The target was cell division protein SepF 1 from *Desulforamulus reducens*.

Target sequence: MAMGMFDKILGFIGFDETEEQQVDREREAVEKTETLQQIKRKNAQVVSIHSGRQLRVVVCDPASFDEAQNIADNLKNRRAVVVNLEKAGAEQARRIVDFISGATAALNGDMQKVGQNIFLFVPSNIDIANDTARETKEKSIFAWAKS

Starting minibinder: SLPPAEVAAIERRARRIAKRLTRLFSRQYRAASGLPLEETPDPPITVEARFTEKGSYLQIEFIIRAKSGVPIEVDINPILEALN

This is the structural model for those sequences.
Amino acid sequence: MAMGMFDKILGFIGFDETEEQQVDREREAVEKTETLQQIKRKNAQVVSIHSGRQLRVVVCDPASFDEAQNIADNLKNRRAVVVNLEKAGAEQARRIVDFISGATAALNGDMQKVGQNIFLFVPSNIDIANDTARETKEKSIFAWAKS
Amino acid sequence: SLPPAEVAAIERRARRIAKRLTRLFSRQYRAASGLPLEETPDPPITVEARFTEKGSYLQIEFIIRAKSGVPIEVDINPILEALN
């Protein structure tokens, strides 16, 4: 039970060794390049770091507000945090998000809801790019081209 | 509070995941840079995973490192999609 989210992560990433990748490597290399470009334009959650050669991403699944300080400490240490609140009840989840959001704001970081119960928090040295920002840019480019 | 055998199993799985992320992120970089996609002994991006018990919850930390001159701009959707 406590391993539900981690089992999903570990199992999901393990699926990259499917037989499909063995059979179509040359063809997949071309298609994967095109697919990656499409993903980067629409659904990519690209993170980048301003300086240094190390990006730390912490994934955690707290059940109560008691853990919020420990999670926020990751931001103080320049780590991105993915918080899965599926184990927390609605009241605890709200308290957790509000606390970490406040800490993130104080540290000049950024945050984004990236799933139904999943939030990404980043310190100031990490940038988030998302589909909404890219769509807005594409519409602006189109409007400019029309005028 | 987990039995030692379960902790060891989780750590082994985390290490396998880190190796796969190393291949995935390095492949993303090579594809974006127009480089050959073959795996190398010294990949441009490496991932290490650490598993930690923090009181009443568990956490996994992915440490993503890049070689000199290689930017860290990685698509973390493989991690996020498993959580949705």

All structures and outcomes described here are computed predictions, unverified by measurement.

## Variant 1

For p.Ile72Leu with p.Asp75Arg, predicted affinity declined from that of the start, which remained the working design. In the binder's third strand, Leu72 gained a backbone hydrogen bond to target Ile49 but lost contact with target Arg53. Arg75 traded target Ala44 for Val46 and a salt bridge to Asp131. The pose shifted, and these contacts did not explain the decline.

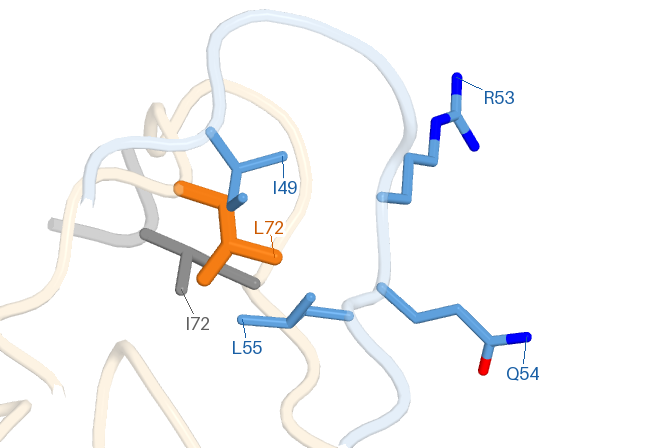
The p.Ile72Leu swap (old side chain gray, new orange) with target Ile49, Arg53, Gln54 and Leu55 (blue). Each close-up shows one of several predicted models, with close polar atoms joined by dashes; the discussion ignores those that don't recur across predictions.

## Variant 2

In the model, p.Arg20Lys with p.Leu37Phe probably performed worse than the working design and was dropped. On the binder's first helix, Lys20 still met target Ile13 but exchanged Gly14 for Phe15 and Glu20. The binder's loop residue Phe37 reached target Glu28, possibly a poor partner for a nonpolar ring.

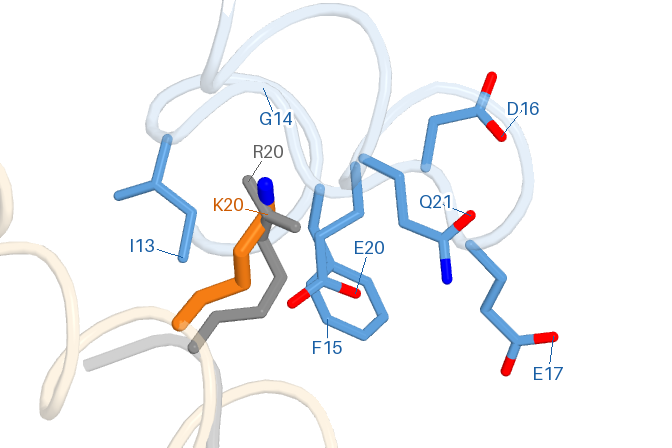
The p.Arg20Lys swap with target Ile13, Gly14, Phe15 and Glu20.

## Variant 3

With p.Asn77Ala, the binder was predicted to bind as before, and the swap was not kept. Asn77, in the binder's second helix, had hydrogen-bonded to the backbone of target Asn43 and rested against Gln45. In a shifted pose, alanine only grazed target Ile9 and Ile13, suggesting that the hydrogen bond was dispensable or offset elsewhere.

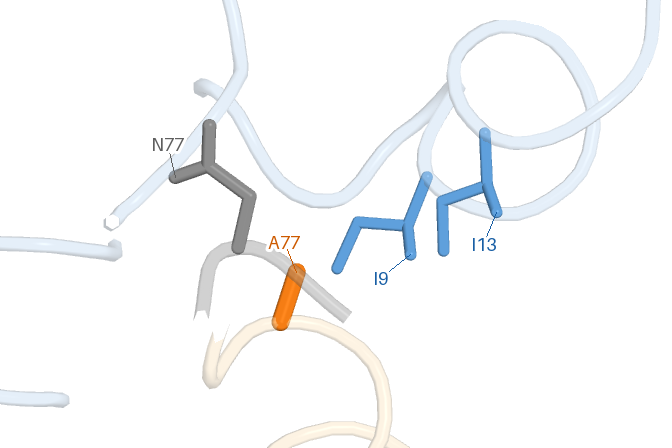
The p.Asn77Ala swap with target Ile9 and Ile13, the old binder overlaid on the new pose.

## Variant 4

The computed affinity of p.Arg65Ser with p.Ala66Trp seemed about equal to that of the working design, which was retained. In the binder's second strand, Ser65 preserved the hydrogen bond to target Gln54. Trp66 kept its backbone pairing with target Arg53 and spread over Ser48 and Gly52 through Leu55. Binder Ile72 meanwhile lost target Ile49 and Gln54, perhaps cancelling the added packing.

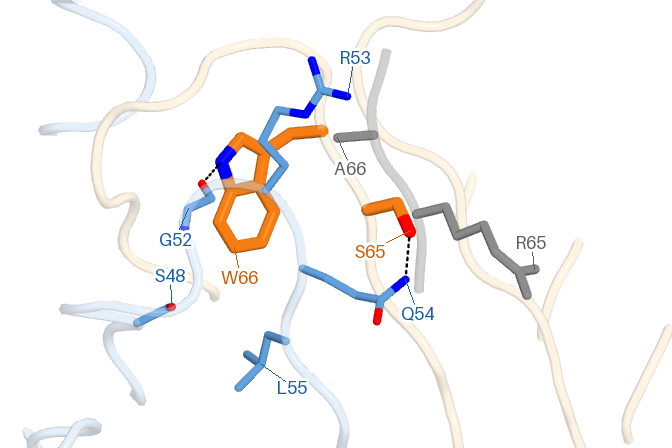
The p.Ala66Trp and p.Arg65Ser swaps with target Ser48 and Gly52 through Leu55.

## Variant 5

Under p.Glu81Asp, the modelled interface became slightly stronger, and this variant became the working design. Glu81, on the binder's second helix, had only brushed target Phe12. The shorter aspartate kept the charge but had no stable partner, so the contacts left the gain unexplained.

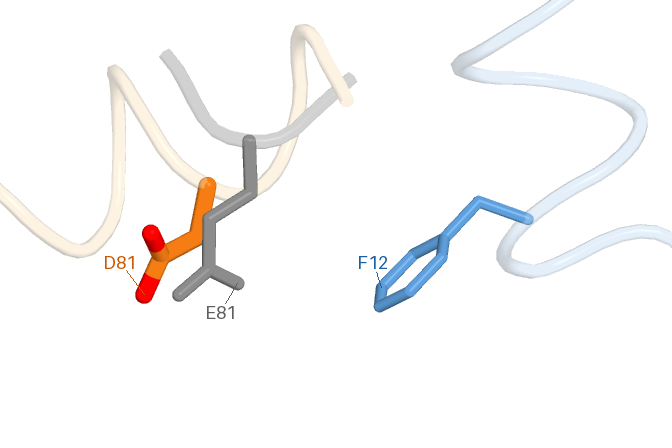
The p.Glu81Asp swap with target Phe12.

## Variant 6

Combining p.Leu24Thr and p.Ser68Trp gave a worse predicted binder, which was set aside. Binder position 24 went from skimming target Glu34 to skimming Glu31. In a binder loop, Trp68 lay against target Arg53 without serine's hydrogen bond to it. That loss, or threonine's poorer fit in a helix, may have contributed.

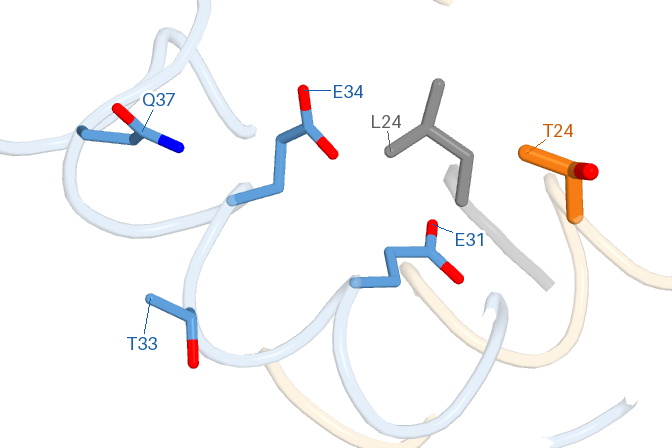
The p.Leu24Thr swap with target Glu31, Thr33, Glu34 and Gln37.

## Variant 7

For p.Arg16Thr with p.Glu61Gln, predicted affinity held steady, and neither swap was carried forward. Binder position 16, on the first helix, remained peripheral. On the second strand, Gln61 stayed against target Val58 but replaced salt bridges to target Arg56 and Arg79 with a hydrogen bond to Arg56. A neutral polar group apparently sufficed beside these arginines.

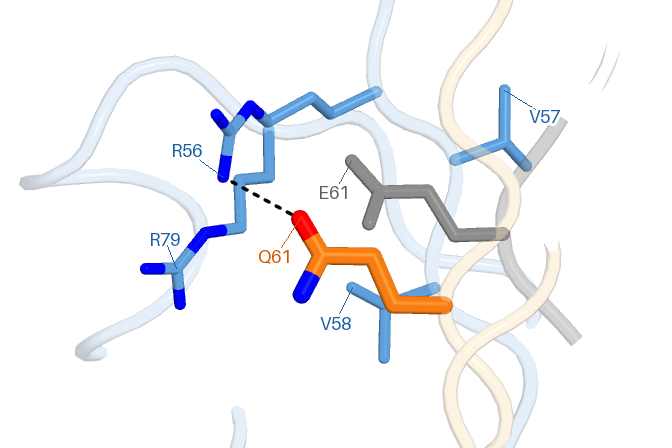
The p.Glu61Gln swap with target Arg56, Val58 and Arg79.

## Variant 8

The p.Ile72Leu and p.Asn77Gln variant was computed to perform on par with the working design, which stood. Binder Leu72 reproduced isoleucine's contacts with target Ile49 and Arg53 through Leu55, consistent with their similar size and hydrophobicity. Binder Gln77 left target Asn43 and Gln45 for Gln38, again suggesting tolerance at that position.

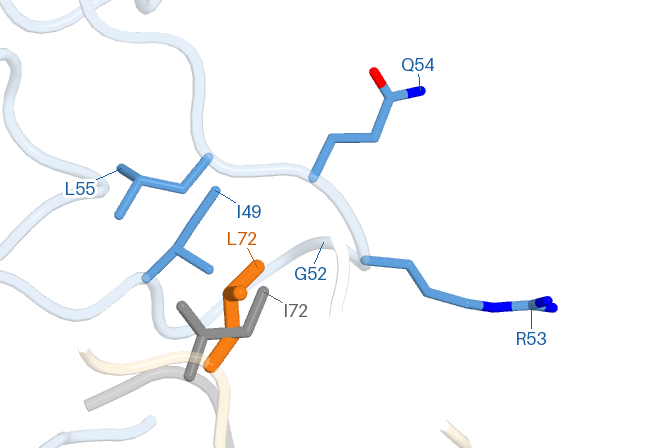
The p.Ile72Leu swap with target Ile49 and Gly52 through Leu55.

## Variant 9

With p.Ile60Asp and p.Ile72Tyr, the binder was expected to bind far more loosely, and both swaps were rejected. Binder Ile60 had sat against target Phe6 and paired backbones with Val59, while binder Ile72 had covered target Ile49 and Leu55. The variant could not be placed reliably on the target. A charge in a nonpolar site and crowding by tyrosine were both plausible causes, but could not be separated.

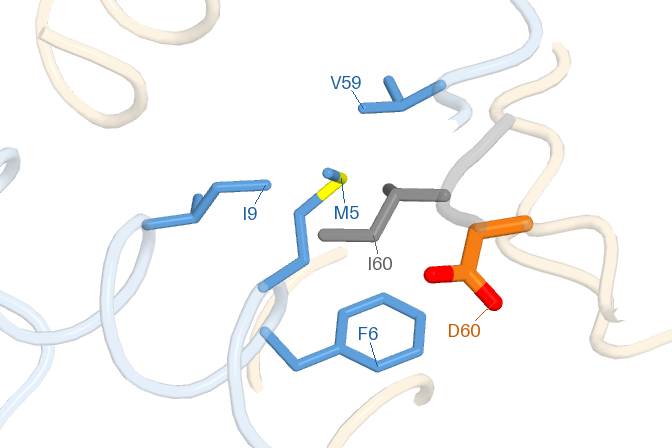
The p.Ile60Asp swap with target Met5, Phe6, Ile9 and Val59.

## Variant 10

The predicted affinity of p.Lys54Arg with p.Pro78Asp was higher, making this the working design. Binder Arg54, on the first strand, came within loose reach of target Glu67 and Asn70. Binder Asp78 grazed target Thr33, as proline had grazed Gln37.

The pose shifted, bringing binder Val74, Ile76 and Ile79 against target Leu55, Val82 and Val57, respectively. Removing proline may have let the second helix settle onto this hydrophobic surface, although neither swap was tested alone.

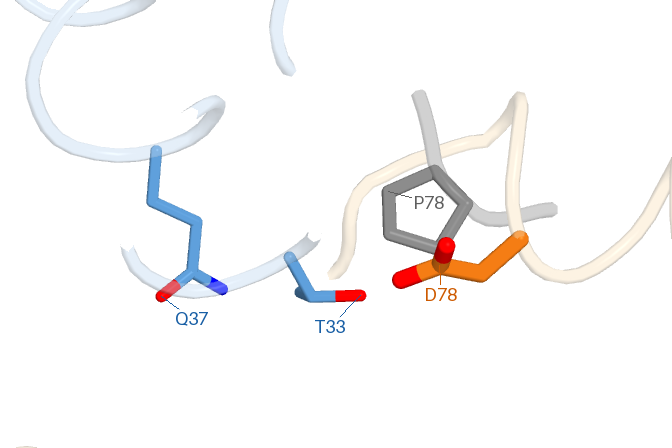
The p.Pro78Asp swap with target Thr33 and Gln37.

## Variant 11

Under p.Lys19Arg, the modelled interface became neither stronger nor weaker, and lysine was retained. On the binder's first helix, Lys19 had lacked a consistent partner, whereas arginine formed a salt bridge with target Glu26. Competition from water may have left that pairing with little net value.

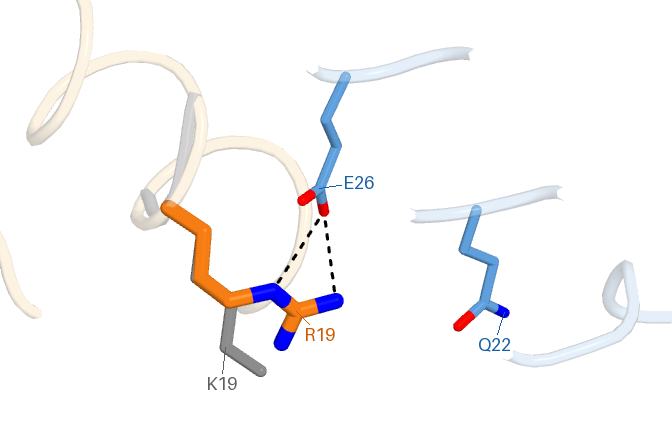
The p.Lys19Arg swap with target Gln22 and Glu26, the old binder overlaid on the new pose.

## Variant 12

Combining p.Thr46Glu and p.Leu80Ile gave essentially no change in predicted binding, so the working design stood. Binder position 46, on the first strand, made no lasting contact in either form. On the second helix, Ile80 added target Val82 and Val114 to leucine's contact with Ile118. Losses in the shifted pose, including binder Ile60's contact with target Phe6, may have offset this.

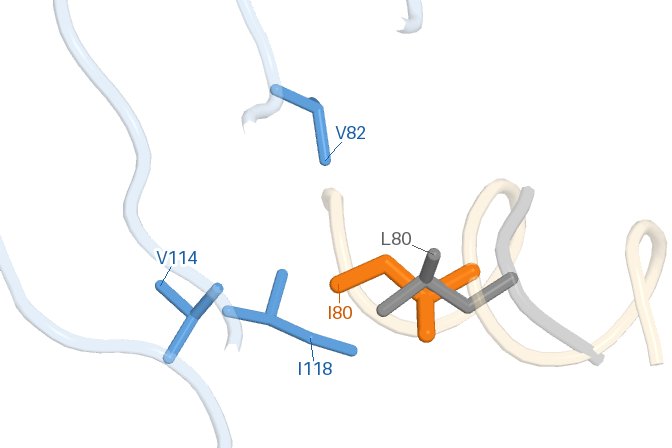
The p.Leu80Ile swap with target Val82, Val114 and Ile118.

## Variant 13

For p.Leu2Tyr with p.Gln28Tyr, predicted affinity improved slightly, and both swaps entered the working design. Near the binder's N terminus, Tyr2 lay against target Leu10, where leucine had found no steady partner. On the first helix, Tyr28 turned a glancing contact with target Gln37 into packing against Thr33 and Gln37. Either ring may have helped by covering more surface.

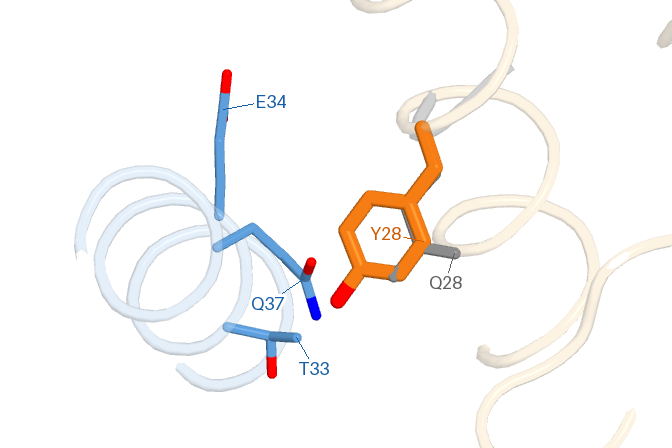
The p.Gln28Tyr swap with target Thr33, Glu34 and Gln37, the old binder overlaid on the new pose.

## Variant 14

The p.Lys19Arg and p.Asp75Arg variant was predicted to perform worse than the working design and was discarded. Binder Arg19 found no stable partner this time. Binder Arg75 kept target Ala44 and gained Val46 and a hydrogen bond to Gln37, but lost aspartate's hydrogen bond to the target Gln45 backbone. Arg75 was the likelier cause: both variants carrying it declined, while its companion swaps appeared tolerated in variants 8 and 11.

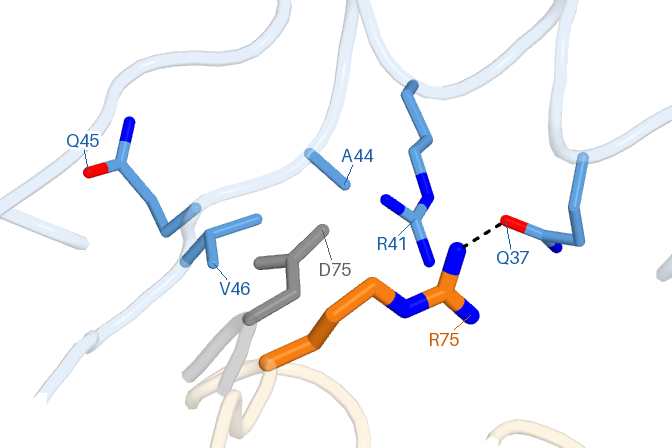
The p.Asp75Arg swap with target Gln37, Ala44, Gln45 and Val46.

## Final design

The best design was variant 13, carrying p.Leu2Tyr, p.Gln28Tyr, p.Lys54Arg, p.Pro78Asp and p.Glu81Asp. It was predicted to bind far better than the start, with a confidently modelled interface.

Final sequence: SYPPAEVAAIERRARRIAKRLTRLFSRYYRAASGLPLEETPDPPITVEARFTERGSYLQIEFIIRAKSGVPIEVDINDILDALN

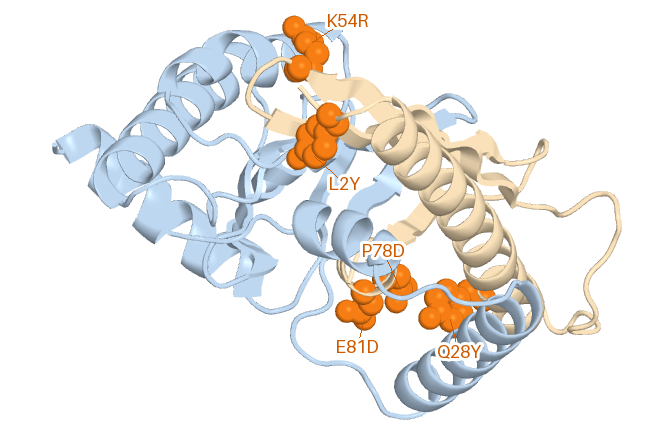
The final complex, with the target pale blue, the binder pale orange and side chains differing from the start as orange spheres.

## What the predictions favored

The predictions favored a binder strand whose residues 60, 62, 64 and 66 paired backbones with target Val59, Val57, Leu55 and Arg53, supported by binder Val74 and Ile76 pairing with target Val47 and Gln45. Hydrophobic binder side chains at 60, 62, 64, 72, 74, 76, 79, 80 and 83 covered the adjoining nonpolar surface, though most were never varied. Isoleucine or leucine suited position 72, and glutamate or glutamine suited 61, beside the target's arginines.

Around this core, the model preferred aspartate to arginine at binder position 75 and favored Arg54 together with Asp78. Asp81 and the pair of tyrosines at 2 and 28 brought slight gains. It disfavored Thr24 with Trp68, probably Lys20 with Phe37, and above all Asp60 with Tyr72. An extra salt bridge or more local packing did not reliably raise predicted affinity.